# Substitutions in a minibinder against a Sphingomonadales response regulatory domain

The site on this response regulatory domain-containing protein from Sphingomonadales posed a mixed chemical problem. A methionine-rich hydrophobic patch lay beside acidic side chains and a proline-containing loop, so a binder had to cover nonpolar surface while accommodating nearby negative charge. All structures and binding outcomes described here were predicted by computer, and none was measured.

Target sequence: MSCDYDGRGADGVMADSKGREREGMAEGKSILVVEDEAMIGMMLEDYLETLGYRLHGIAMSVDDACDQARQGGFDAALIDCNLQGEKSWPVADILAERGVPFVFATGGMADDLPQQHASRPTLAKPFTIGAVERALGKVLAAG

Starting binder, a 69-residue helical minibinder: PSPAERRRARRQMLNAFLVEQQIAAYARQHGGDPARLEAIRREALRYLEENPDVSHDEMFEHVQRLLYQ

A model of the two together, with the target as the first chain:
Amino acid sequence: MSCDYDGRGADGVMADSKGREREGMAEGKSILVVEDEAMIGMMLEDYLETLGYRLHGIAMSVDDACDQARQGGFDAALIDCNLQGEKSWPVADILAERGVPFVFATGGMADDLPQQHASRPTLAKPFTIGAVERALGKVLAAG
Amino acid sequence: PSPAERRRARRQMLNAFLVEQQIAAYARQHGGDPARLEAIRREALRYLEENPDVSHDEMFEHVQRLLYQ
Repeated sequence: MSCDYDGRGADGVMADSKGREREGMAEGKSILVVEDEAMIGMMLEDYLETLGYRLHGIAMSVDDACDQARQGGFDAALIDCNLQGEKSWPVADILAERGVPFVFATGGMADDLPQQHASRPTLAKPFTIGAVERALGKVLAAG
Repeated sequence: PSPAERRRARRQMLNAFLVEQQIAAYARQHGGDPARLEAIRREALRYLEENPDVSHDEMFEHVQRLLYQ
């Protein structure tokens, strides 16, 4: 739900064609964040809001993330590879089985992704908004 | 505090966290003189104090310039 920030209605529609096309890609798409560090989750919330996405929720454990992946109701996910010493592979397996696109987040060292996920896009922490935009745009377009 | 004040405080907190994360990531990848990294941290935090509404992206870019100059 975006606001008419310019407020000047006199232009009719305030968005230009470029902005409309980018907003159309993100246009209210809902993203599950799987991340056990609250500060990183909040930063991603800020980035997602700026990009025009909705935050579906933040899952902070493998069990919660698996439950949310099974319930669905979101368009893509950004999932940390490690959640307090556990690998998020079970979450990725559920998302893949259900055809939900996702991106892995890594701590800046190469993680050994399992073979079934070896081609998934990855993001190195700490994120930039541009990197998040490109990664989510790529997986949502491919889906 | 007002909703606007809470949003500003949240952004400042997250930007300070981002500074720490960027410096730690740099140090892990490249190492570095601890005194230089501390000076960069202090300068980054001073910049944040002077620019309380800086976006996360702009804060990230500022710290990148400090680390890689």

From the binder's first helix, M13, L14, F17 and L18 covered the target patch formed by M39, I40, M42 and M43, with L18 also reaching P126. Binder R10 paired with target E45 and D46, and binder R28 hydrogen-bonded to the backbone of target G107. From the third helix, H56, D57 and F60 met target M43, D46, Y47, P126, T128 and I129. Each step was made in, and compared with, the best design so far, called the parent. Substitutions always refer to the binder.

## Step 1: A25M

Modeling suggested that, upon A25M, the binder lost affinity for the target. Alanine at this first-helix position had only grazed target P126, whereas methionine lay against both P126 and G107. The added contact did not explain the loss, although confining a flexible side chain against a loop may have cost more than it returned. A25 was kept.

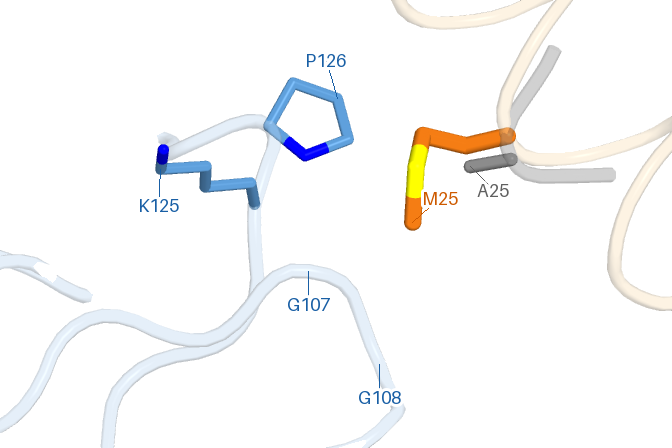
A25M near target G107, G108, K125 and P126, with the old side chain in gray, the new one in orange and target residues in blue. The close-ups each come from a single predicted structure, whose polar contacts are dashed; the discussion ignores those that don't recur across predictions.

## Step 2: L14I

Introduced into the parent, L14I loosened predicted binding. Leucine in the first helix had touched target M39, M42 and M43. Isoleucine reached only the last two, and binder L18 lost contact with target P126. Branching closer to the backbone probably made the side chain less able to span the methionines, and L14 was retained.

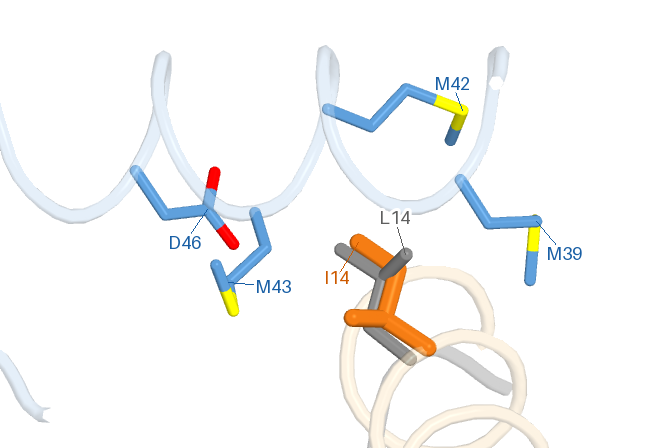
L14I beside target M39, M42, M43 and D46.

## Step 3: R10F

With R10F, computed binding deteriorated sharply relative to the parent. The arginine had formed salt bridges with target E45 and D46, rested against M42 and donated a hydrogen bond to the M42 backbone. With phenylalanine, no reliable bound arrangement emerged. An aromatic ring supplies neither positive charge nor a hydrogen-bond donor, which probably left it ill suited to this acidic edge. R10 stayed.

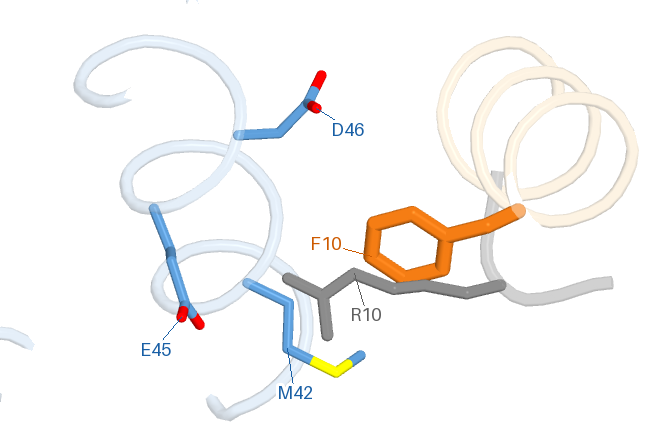
R10F with target M42, E45 and D46.

## Step 4: R10L and L14M

After R10L and L14M, the complex was expected to form far less readily. Its geometry was too uncertain to show what replaced the salt bridges of R10 or the methionine contacts of L14. Loss of the arginine was a plausible cause given step 3, but the two effects could not be separated. Neither substitution was kept.

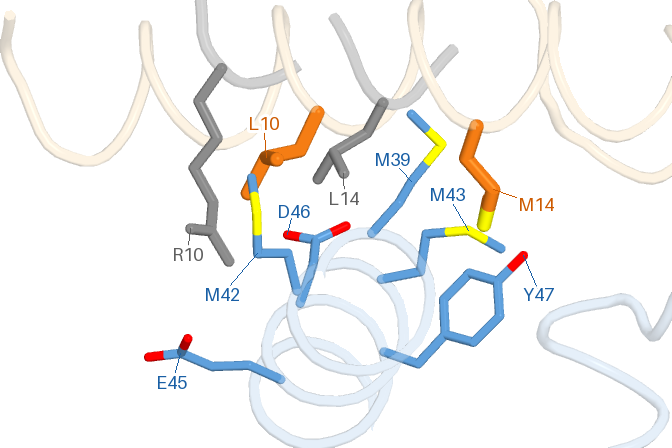
R10L and L14M with target M39, M42, M43, E45, D46 and Y47.

## Step 5: L14V and Q21M

The binder carrying L14V and Q21M was predicted to lose affinity. Valine, like isoleucine, kept target M42 and M43 but missed M39. Further along the first helix, methionine at position 21 settled against target M43 and P126, where glutamine had only brushed P126.

Binder R10 gained packing against target E45 and D46 and a salt bridge to E49, but gave up its backbone hydrogen bond. Binder L18 and D57 lost their contacts with target P126 and I129, respectively. The recurring loss of M39 was consistent with a preference for leucine at position 14, although Q21M may also have contributed. The parent was unchanged.

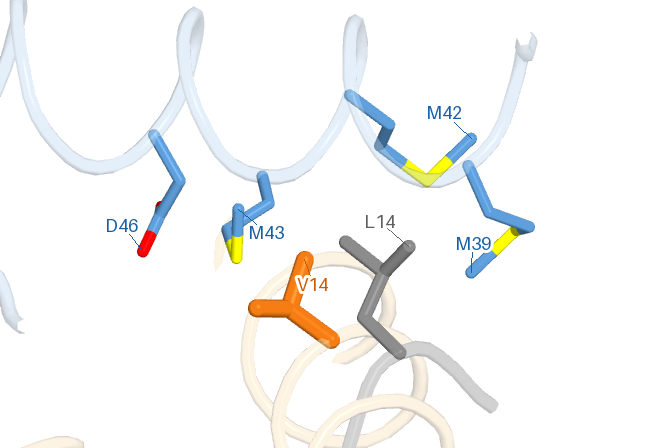
L14V beside target M39, M42, M43 and D46.

## Step 6: Q22I

Q22I tightened modeled binding to the target. Both glutamine and isoleucine made only marginal contact with target P126 from the first helix. Elsewhere, binder F60 gained contact with target F127, while binder L18 lost P126. The local contacts did not account for the gain, which may have reflected a small change in how the helices sat. This variant became the parent.

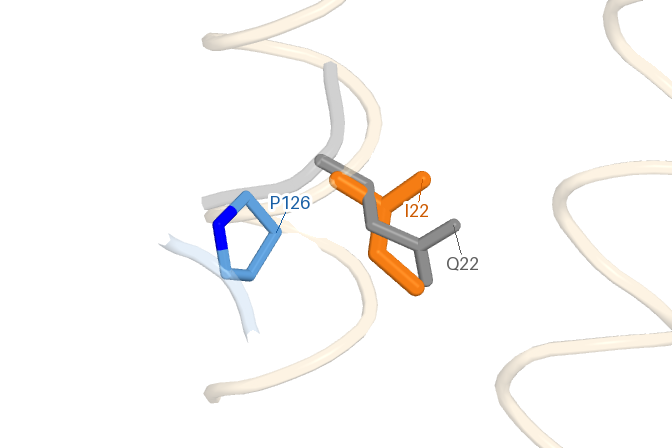
Q22I near target P126.

## Step 7: F17I and F60H

Computed binding fell steeply with F17I and F60H. In the parent, F17 had covered target M39 and I40, while F60 in the third helix lay against target P126, F127 and T128. The variant yielded no dependable model of the complex. Shrinking one aromatic side chain and making the other polar probably weakened both hydrophobic contact areas, but their shares were unresolved. Both phenylalanines were retained.

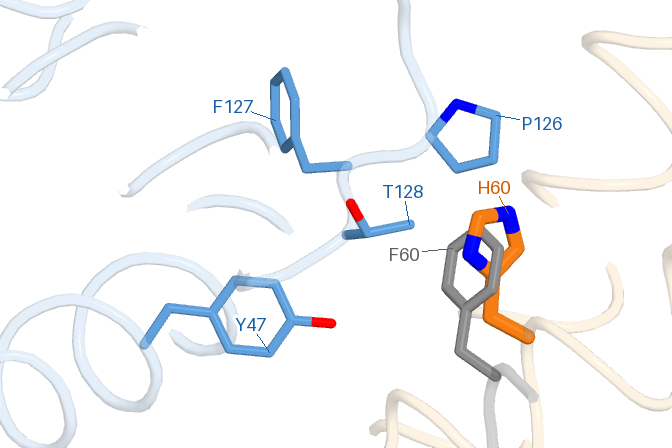
F60H with target Y47, P126, F127 and T128.

## Step 8: R10P and R28N

With R10P and R28N, the complex was predicted to form much less readily. Proline scarcely reached target M42 and made none of the arginine's polar interactions. R28 had only skimmed target G107 in this parent, and asparagine made no stable contact. Binder Q21 also lost its packing against target P126. The missing salt bridges, perhaps compounded by proline distorting the first helix, offered a likely explanation, although neither substitution was tested alone. Both were discarded.

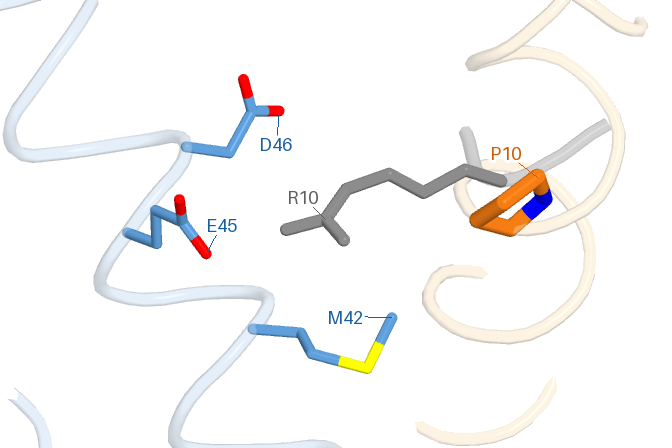
R10P with target M42, E45 and D46.

## Step 9: H56L

Modeling indicated that H56L lowered affinity. Histidine in the third helix had contacted target M43, D46 and Y47 and hydrogen-bonded to D46. Leucine still touched D46 and Y47 but lost both M43 and the hydrogen bond. Placing a purely nonpolar group against a carboxylate was probably unfavorable, and the parent kept H56.

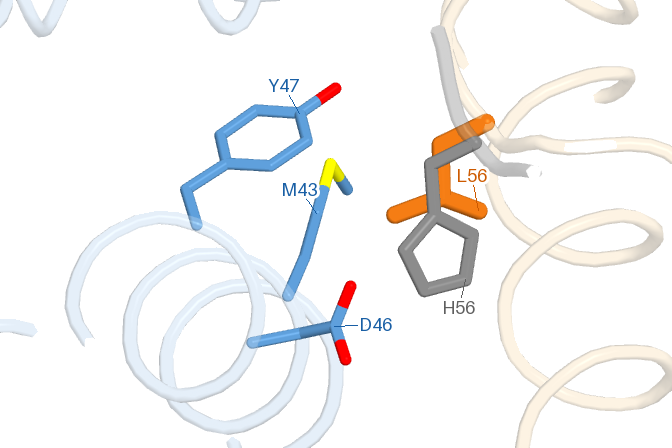
H56L facing target M43, D46 and Y47.

## Step 10: H56Y and Q64E

Together, H56Y and Q64E strengthened predicted binding. Tyrosine kept the hydrogen bond to target D46 and packed against D46 and Y47. It did not retain target M43, which gained a contact from binder F17. Position 64 made no lasting target contact as either glutamine or glutamate.

Tyrosine and leucine had both lost M43, so the comparison suggested value in a ring able to hydrogen-bond to D46. An indirect contribution from Q64E could not be excluded. Both substitutions were carried into the new parent.

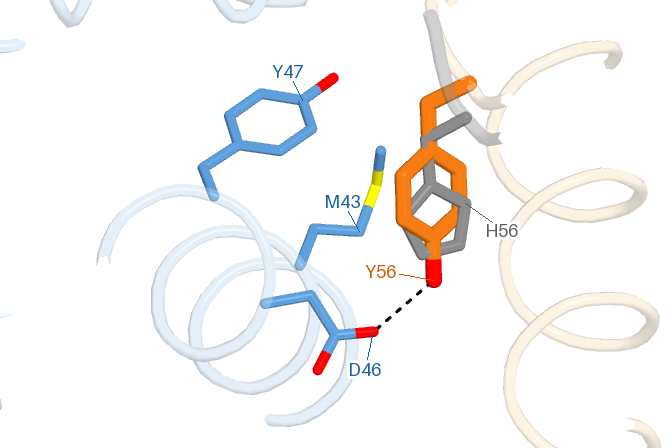
H56Y facing target M43, D46 and Y47.

## Step 11: N15S and A35G

With N15S in the first helix and A35G in the second, computed binding held roughly steady. Neither position engaged the target before or after, and the loss of contact between binder M13 and target M42 had little apparent effect. The pair was not adopted.

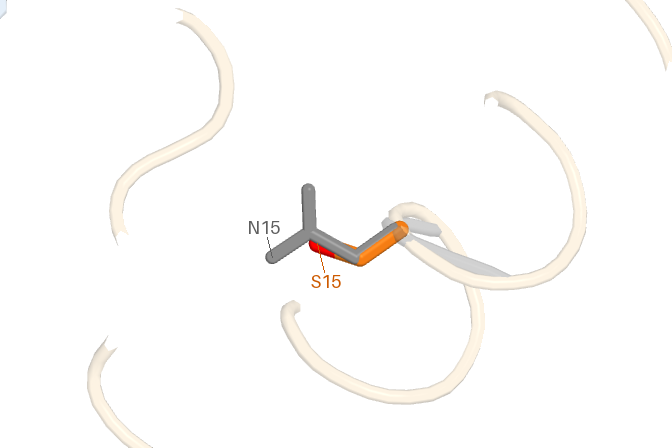
N15S, with the old binder laid onto the new pose and no target residue close enough to be drawn.

## Step 12: R11K

After R11K, the complex was expected to form about as readily as before. Although adjacent to R10 in the first helix, neither side chain made a consistent target contact, and the exchange conserved positive charge. R11 remained in the parent.

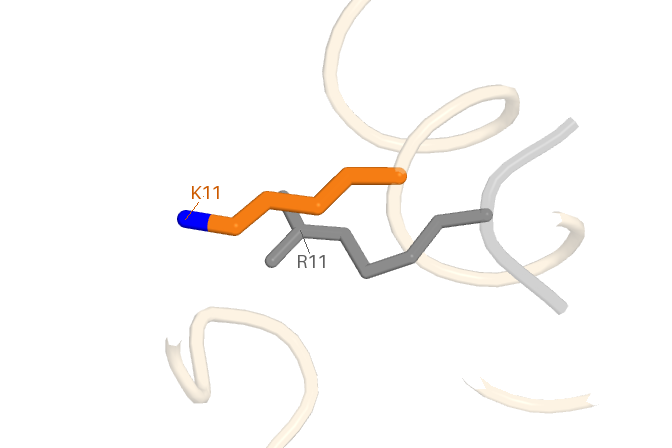
R11K, with no target residue close enough to be drawn.

## Step 13: F60H

Made on its own, F60H reduced modeled affinity. Histidine touched target P126 and T128, just as phenylalanine did in this parent, so the difference probably lay in how well a smaller, more polar ring packed against proline. The loss was milder than in step 7, which suggested that F17I had contributed there, although the parents differed. F60 was kept.

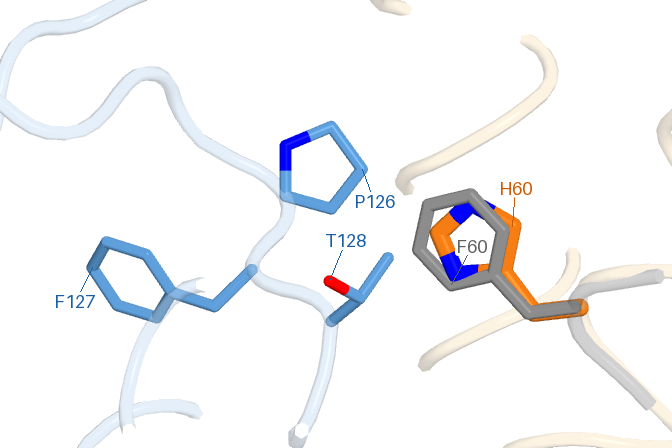
F60H against target P126, F127 and T128.

## Step 14: Q29E and E50A

Q29E and E50A left predicted binding essentially unchanged. The pair added a negative charge to the first helix and removed one from the second, at positions with no sustained target contact before or after. Neither was carried forward.

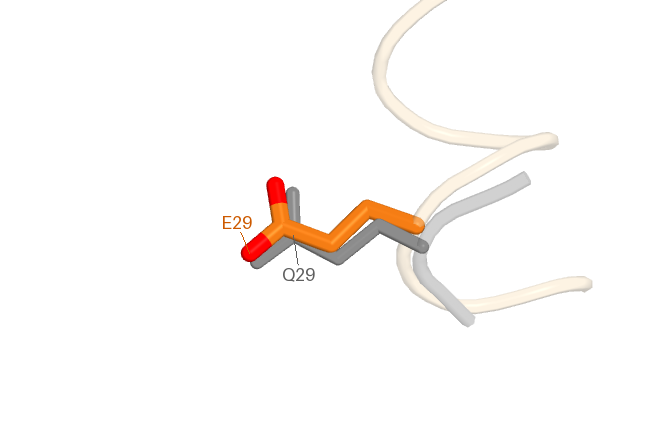
Q29E, with no target residue close enough to be drawn.

## Step 15: I22V

Computed binding declined with I22V. Valine, like isoleucine, only grazed target P126. Binder D57 gained a hydrogen bond to the backbone of target I129, while binder M13 and Q21 lost contact with target M42 and P126, respectively. Isoleucine had thus outperformed both glutamine and valine, possibly through an indirect effect on neighboring side chains, and it was retained.

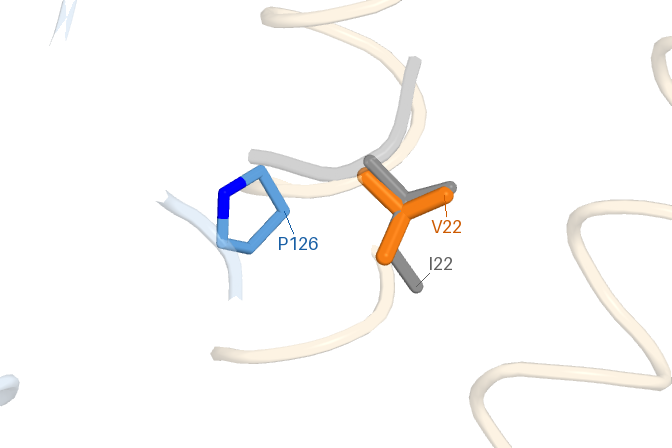
I22V near target P126.

## Step 16: R10N

With R10N, the complex was predicted to form far less readily. Asparagine held none of the arginine's contacts with target M42, E45 and D46, and binder L14 lost target M39. A short, neutral polar group thus appeared unable to replace the reach and charge of arginine. R10 was kept.

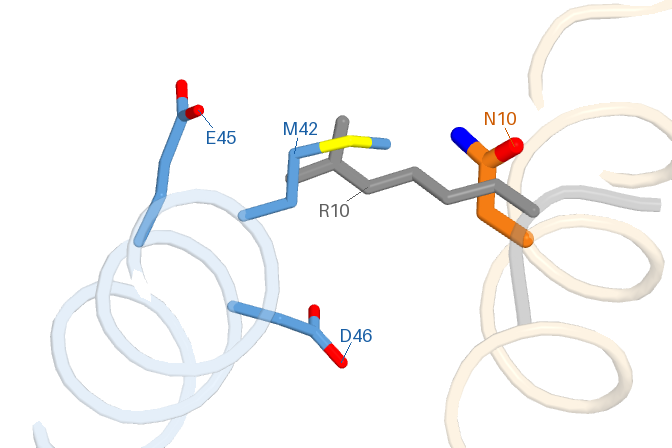
R10N with target M42, E45 and D46.

## The resulting design and the preferences of the site

The best design came from step 10 and carried Q22I, H56Y and Q64E. It was predicted to bind better than the starting design, with a confidently modeled interface.

Final binder: PSPAERRRARRQMLNAFLVEQIIAAYARQHGGDPARLEAIRREALRYLEENPDVSYDEMFEHVERLLYQ

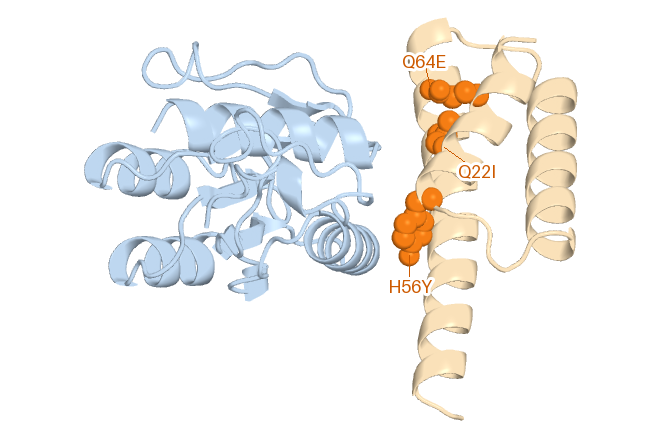
The whole final complex, with the target in pale blue, the binder in pale orange and side chains that differ from the start as orange spheres.

The predictions favored arginine at binder position 10, pairing with target E45 and D46 and hydrogen-bonding to the M42 backbone. Every variant lacking it fared far worse. Over the target's methionine patch, they favored a hydrophobic face of M13, L14, F17 and L18, with leucine at position 14 reaching M39. Position 56 appeared to suit a ring that could hydrogen-bond to target D46. Along the target loop, binder Q21 rested on P126, phenylalanine was preferred at position 60 against P126 and T128, and isoleucine was preferred at position 22 despite little direct contact.

The predictions argued against neutral residues at binder position 10, β-branched residues at 14, methionine at 25, leucine at 56 and histidine at 60. The substitutions tried at positions 11, 15, 29, 35 and 50, which did not engage the target, made little predicted difference.